Student: The target is a Pseudonocardia monooxygenase sequence, possibly just one domain: MTSTQKPQFGAATASSNMCGVTLMNNQIGYIVADILRGKEGVTVEEFPSMIRVDAKNVLIFDFDEITDIVGSEFDQTDFEEIMSTHYGRMVHFDDRTMLFANPEDAAEYIDFDLRPVD

The starting design is a 66-residue helical minibinder: SSSFDFVVNEIGFIIQRYIEQGEPREEIEEETEENLENLMRKLNFSEEDRKILRKILKIKLEIFLQ

Folding the sequences together gives this model.
Amino acid sequence: MTSTQKPQFGAATASSNMCGVTLMNNQIGYIVADILRGKEGVTVEEFPSMIRVDAKNVLIFDFDEITDIVGSEFDQTDFEEIMSTHYGRMVHFDDRTMLFANPEDAAEYIDFDLRPVD
Amino acid sequence: SSSFDFVVNEIGFIIQRYIEQGEPREEIEEETEENLENLMRKLNFSEEDRKILRKILKIKLEIFLQ
Repeated sequence: MTSTQKPQFGAATASSNMCGVTLMNNQIGYIVADILRGKEGVTVEEFPSMIRVDAKNVLIFDFDEITDIVGSEFDQTDFEEIMSTHYGRMVHFDDRTMLFANPEDAAEYIDFDLRPVD
Repeated sequence: SSSFDFVVNEIGFIIQRYIEQGEPREEIEEETEENLENLMRKLNFSEEDRKILRKILKIKLEIFLQ
């Protein structure tokens, strides 16, 4: 097969399709977690110390959406204050941060000017 | 102590996820060290506990990465 097909490496370990973060368990962290909880493929698990958010394939932190609910500007600095750990490829844009389980999905999104599938 | 246990489990979880993603060893070490430092700062751990957690991270990396 040519390099134009997605590799099937790790088929026995198919878990490479997950990405995620932990968030502070403060007011803003709970608001962000609640927004994400409603998205397809996202799971939220609350621990006494932190909130874990895991997603299949892609996780999107839409700063305009968060700003509207919080009632004040939420930007990249605010995101970094609530985000603690992550796994996956994190990509920053002006108005959002995206976290990808697979870097090829980021390239497809950017190259084709398409949004990730819900 | 519950925060300590959370961090120990979370770092192991993160290492495993990076391994499953096929990251090179050097990247896994750098990423998990950064994740640990950020987590310890966010949870306001004492320097004594931070030293212990750093040792635990090194042990986990040796076990997982061989």

Where does it sit?

Tutor: Its first two helices lie against target strands bearing F47, M50, R52, T85 and Y87. All structures and binding effects here come from computational prediction, with none measured in a laboratory. Each candidate is compared with the reference, the best design so far.

Student: Does the F6W, N38K candidate hold onto the target as well as the start?

Tutor: No, it is predicted to hold far less well, with no reliable placement. In the reference, F6 rests against target F47, S49 and M50, while N38 hydrogen-bonds to the target backbone. Either larger replacement may fit poorly.

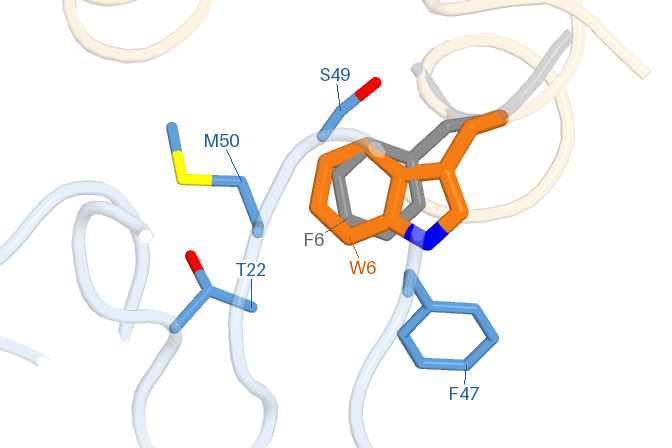
F6W on the reference pose, old side chain gray and new orange, with target F47, S49 and M50 in blue. These views use one predicted model apiece and draw its polar contacts as dashes; only those that persist from model to model count as bonds in the text.

Student: Are F13Y and E31R worth making?

Tutor: Probably, yes. A gain is predicted, and this becomes the reference. Y13 keeps the ring against target R52, and its hydroxyl adds a hydrogen bond to target D54. That may outweigh placing R31 near the target's positive R89, though neither change is tested alone.

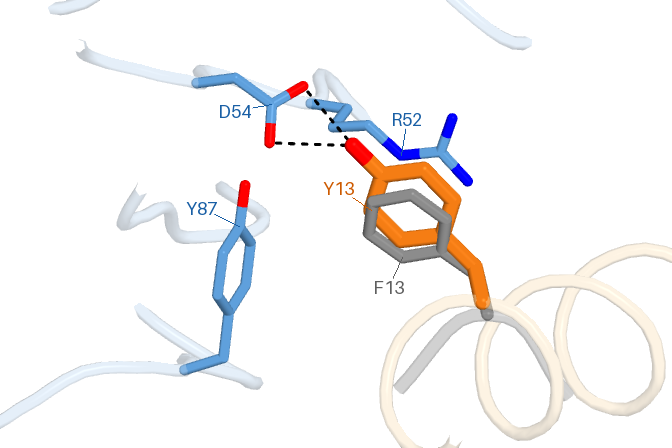
F13Y beside target R52, D54 and Y87.

Student: Does the E10S, Y13K candidate bind less or more avidly?

Tutor: Far less avidly, by prediction, and its position is uncertain. Serine cannot keep E10's salt bridge to target R52, and lysine would bring a positive charge beside that arginine.

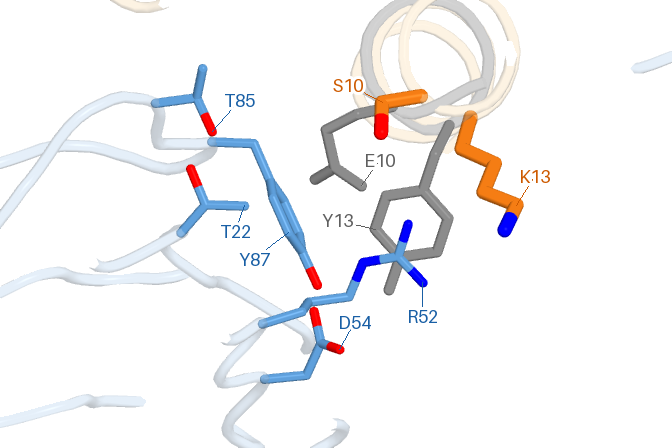
E10S and Y13K on the reference pose, near target T22, R52 and D54.

Student: What do S3V and K42E do to complex formation?

Tutor: It is predicted to be strongly disfavored, with no dependable pose. Valine lacks the hydroxyl of S3, which bonds to target S49. K42 bonds to the backbone of target E80 and touches E81, an acidic patch that may repel glutamate.

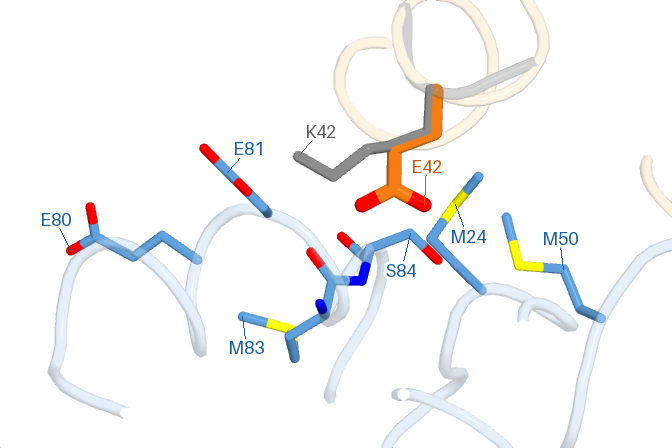
K42E on the reference pose, near target M24, E80 and E81.

Student: If I introduce Y13W and L43F, does binding go down?

Tutor: Yes, predicted binding drops sharply. W13 touches target R52 and Y87 but loses the D54 bond. F43 reaches target S49 as well as M50, while binder S3 loses its bond to S49. Extra bulk seems a poor exchange for those hydrogen bonds.

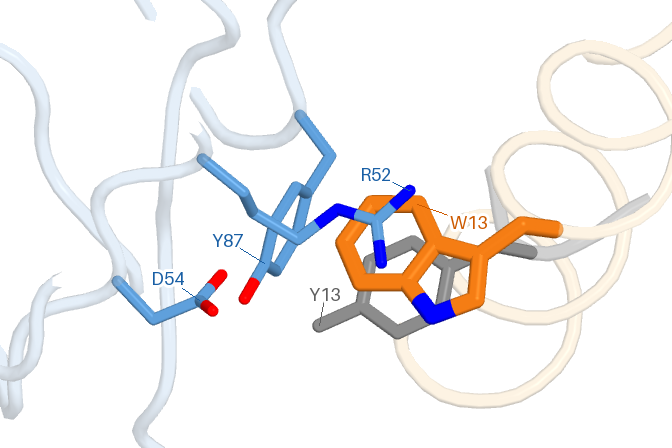
Y13W beside target R52, D54 and Y87.

Student: How do R17Y and Y18I change affinity?

Tutor: They are expected to lower it greatly, and no clear pose emerges. On the first helix, R17 hydrogen-bonds to target Y87, and Y18 to the backbone of target H86. Isoleucine's side chain cannot do that, but either change could be responsible.

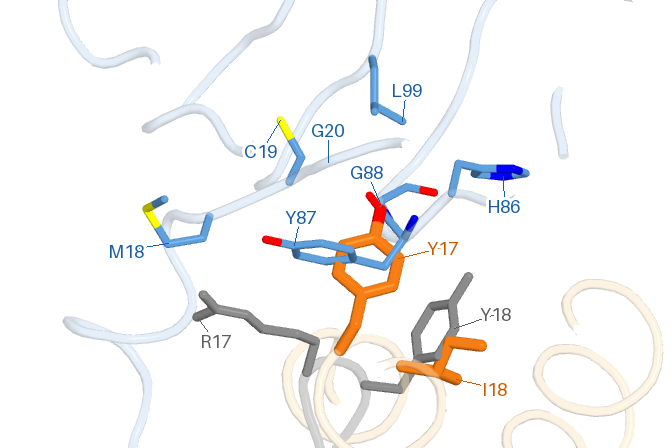
R17Y and Y18I on the reference pose, near target H86 and Y87.

Student: Does the Y18H, G22I candidate hold on as well as the reference?

Tutor: No, the modelled hold is far weaker and the placement unreliable. Histidine may not reach the target H86 backbone as tyrosine does. Binder G22 has no steady contact, but its loop may need glycine's flexibility.

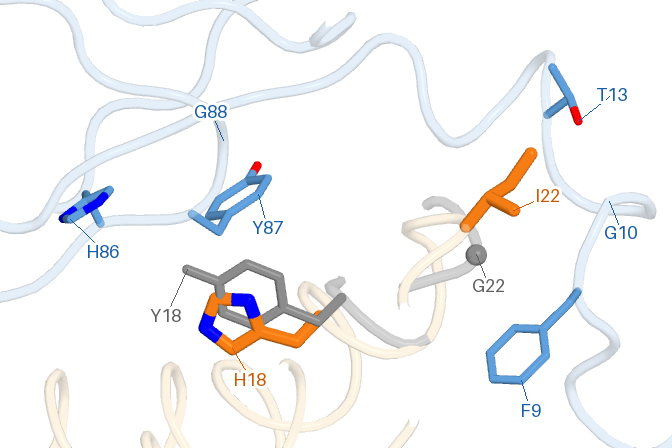
Y18H and G22I on the reference pose, near target G10, H86 and Y87.

Student: Would R17A with Q21Y be worthwhile?

Tutor: Probably not; binding is predicted to fall steeply. A17 loses the hydrogen bond to target Y87. Y21 keeps glutamine's bond to the target M18 backbone and adds packing against S16, Y87 and G88, but the binder shifts, and its N38 loses a backbone partner.

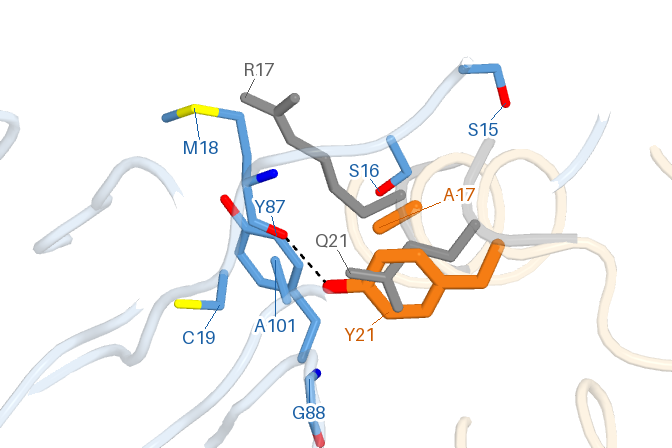
R17A and Q21Y beside target S16, M18 and Y87.

Student: Is binding less or more avid with Y18M and Q21I?

Tutor: More avid, by prediction, so both are carried forward. Each gives up a hydrogen bond, but both nonpolar replacements lie against target Y87. The backbone of binder E20 now bonds to that of target S15, and G22 likewise to target G10 and A11, which plausibly compensates.

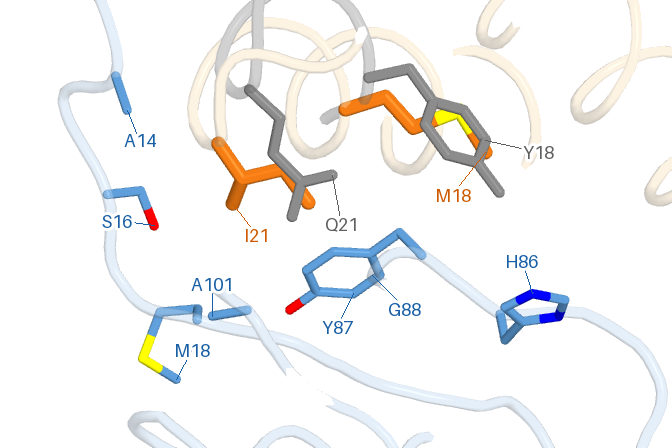
Y18M and Q21I beside target S16, M18 and Y87.

Student: What is the outlook for complex formation with N35K and N38D?

Tutor: It is computed to be heavily disfavored, without a trustworthy pose. These second-helix asparagines bond to the target backbone between M83 and H86. Lysine may be too long, and aspartate lacks the amide's hydrogen-bond donor.

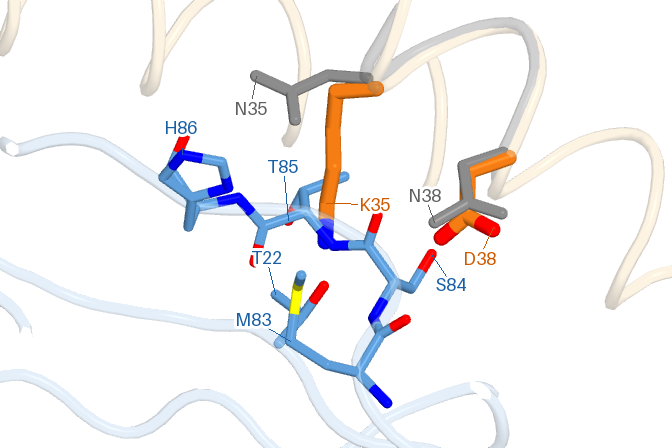
N35K and N38D on the reference pose, near target M83, S84, T85 and H86.

Student: Does binding fall with I14L and R17K?

Tutor: No, it is predicted to rise, making this the reference. L14 keeps contact with target T85 and also reaches Y87, while K17 stays against Y87 without arginine's hydrogen bond. Better packing around that ring may explain the pair's gain.

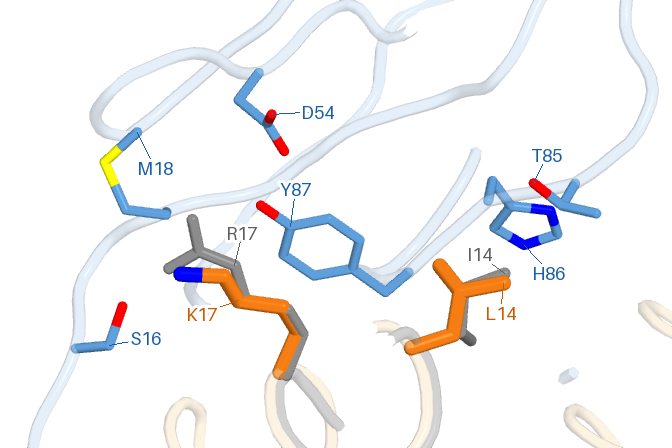
I14L and R17K beside target T85 and Y87.

Student: What happens to affinity with N35G and L39I?

Tutor: Predicted affinity falls a long way, leaving the pose unresolved. Glycine removes the amide that bonds to the target H86 backbone and may loosen the helix. Isoleucine branches earlier than leucine and may sit poorly against target M50 and T85.

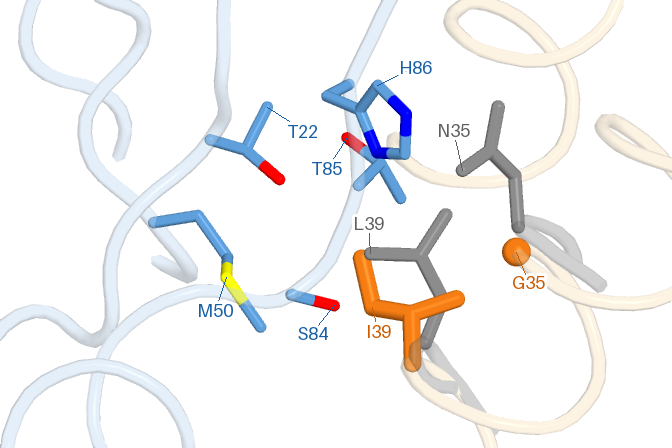
N35G and L39I on the reference pose, near target M50, T85 and H86.

Student: With Y13R and K17R, does the binder hold on as well?

Tutor: No, far less well in the prediction. R13 forms a salt bridge with target D54 but sits close to the positive R52, so repulsion may outweigh the benefit. R17 touches target Y87, as lysine does.

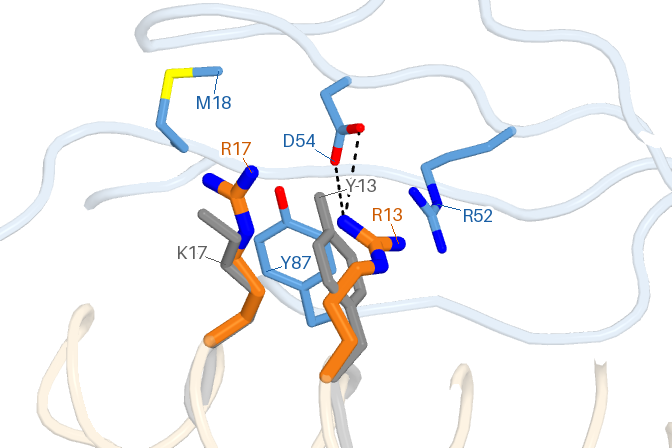
Y13R and K17R beside target R52, D54 and Y87.

Student: Is E10K with N35Y worth trying?

Tutor: Probably not; a large loss is predicted, with no convincing placement. K10 would face target R52 with a like charge in place of a salt bridge, and Y35 may crowd target T85 and H86 where asparagine fits.

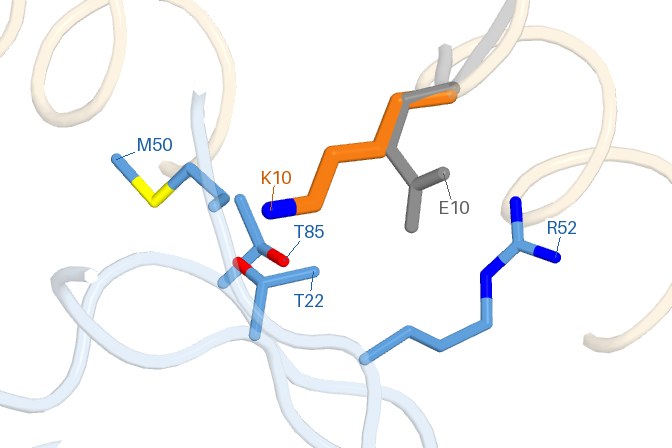
E10K on the reference pose, near target T22 and R52.

Student: Do G22H and K42Y make binding less or more avid?

Tutor: Much less avid, as modelled. H22 loses the backbone bonds to target G10 and A11. Y42 retains bonds to the target backbone at E80 and M83, but gives up the one at E81, along with lysine's charge.

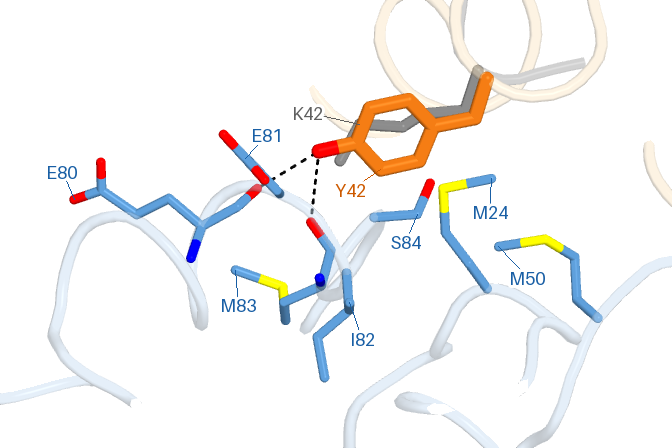
K42Y beside target M24, E80, E81 and M83.

Student: How does complex formation fare with E10K and L14G?

Tutor: It is predicted to be strongly disfavored, and the pose is uncertain. The charge facing target R52 is again reversed, while glycine removes leucine's packing against target T85 and Y87. Their shares of the loss cannot be separated.

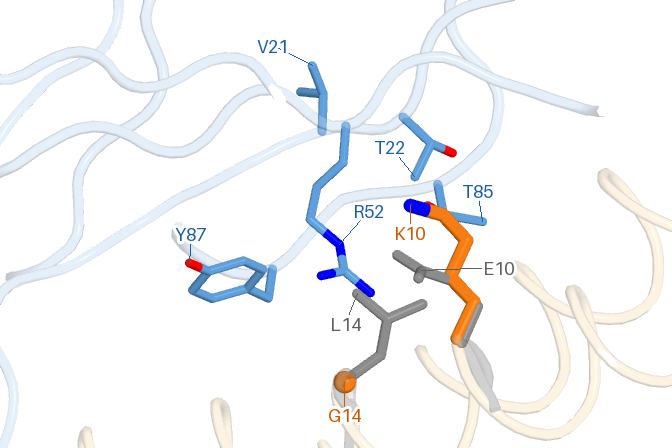
E10K and L14G on the reference pose, near target R52, T85 and Y87.

Student: If I make G22N and I28V, does binding drop?

Tutor: Yes, the computed drop is large. N22 loses the backbone bonds to target G10 and A11, perhaps because the loop needs glycine's shape. The shorter V28 no longer rests steadily against target F9.

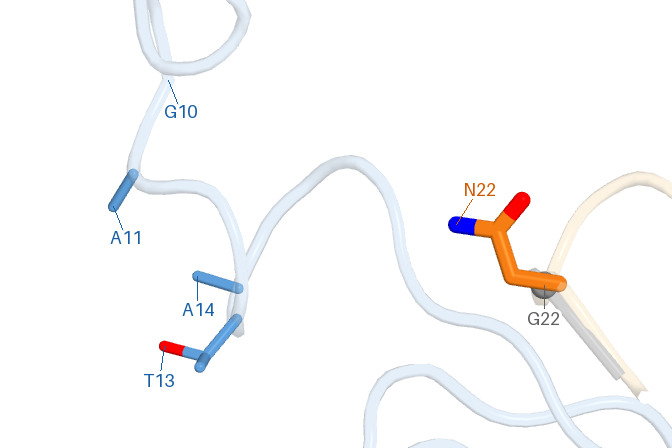
G22N beside target G10 and A11.

Student: How do E23K and N35H affect affinity?

Tutor: They are expected to lower it greatly, with no reliable pose. Binder E23 and N35 bond to the target backbone at G88 and H86, respectively. Histidine's ring may not fit asparagine's place, though the loop's charge reversal could also matter.

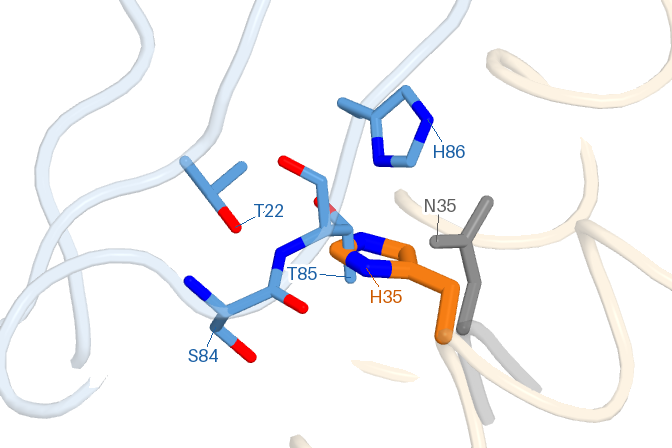
N35H on the reference pose, near target T85 and H86.

Student: Does the I19L, E20Y candidate hold on as well as the reference?

Tutor: No, its predicted hold is far weaker. L19 loses isoleucine's faint contacts, and Y20 merely touches target S15, where E20 has backbone bonds to S15 and S16. Binder G22 also loses its bond to target G10. The contacts don't explain why these side chains disturb the backbone.

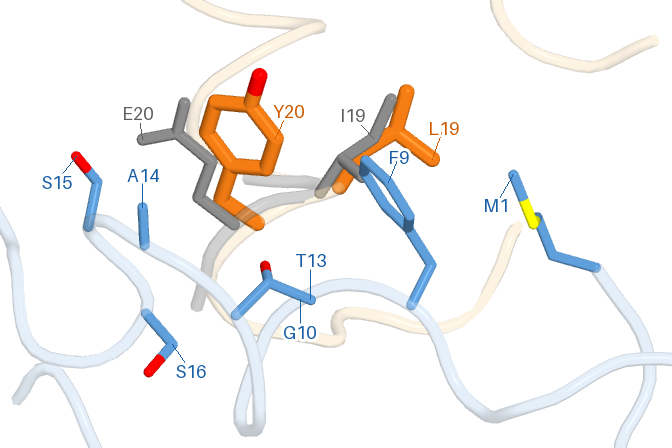
I19L and E20Y beside target F9, G10, S15 and S16.

Student: Which design is best overall?

Tutor: The one carrying F13Y, I14L, R17K, Y18M, Q21I and E31R. It is predicted to bind far better than the start, with a confidently modelled interface: SSSFDFVVNEIGYLIQKMIEIGEPREEIEERTEENLENLMRKLNFSEEDRKILRKILKIKLEIFLQ

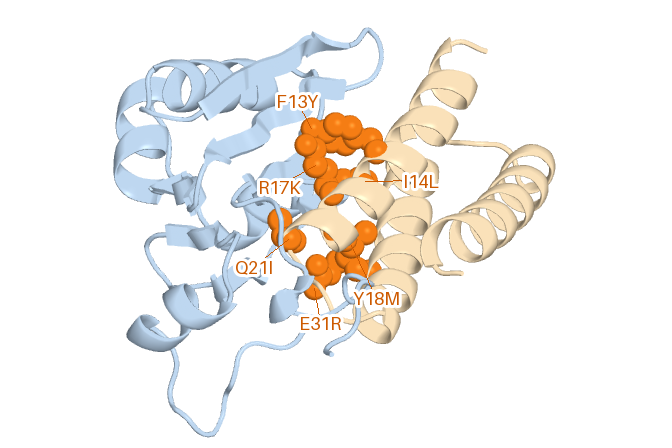
The final complex, target pale blue and binder pale orange, with side chains that differ from the start as orange spheres.

Student: What does this target want from a binder?

Tutor: Changes come in pairs, so single preferences are inferences. On the first helix, the predictions favor aromatic F6 against target F47 and M50, acidic E10 opposite target R52, and Y13 offering a hydroxyl to target D54. Binder L14, K17, M18 and I21 supply aliphatic packing around target Y87.

They also favor backbone bonds from binder E20 and G22 to the target's N-terminal stretch, with I28 against target F9. Further along the second helix, the small amides N35 and N38 bond to the target backbone, leucines 39 and 43 cover target M50, and positive K42 meets target E80 and E81.

They argue against positive charge at binder positions 10 and 13, acid at 42, larger rings at 6 and 13, and replacing G22 or either of those asparagines.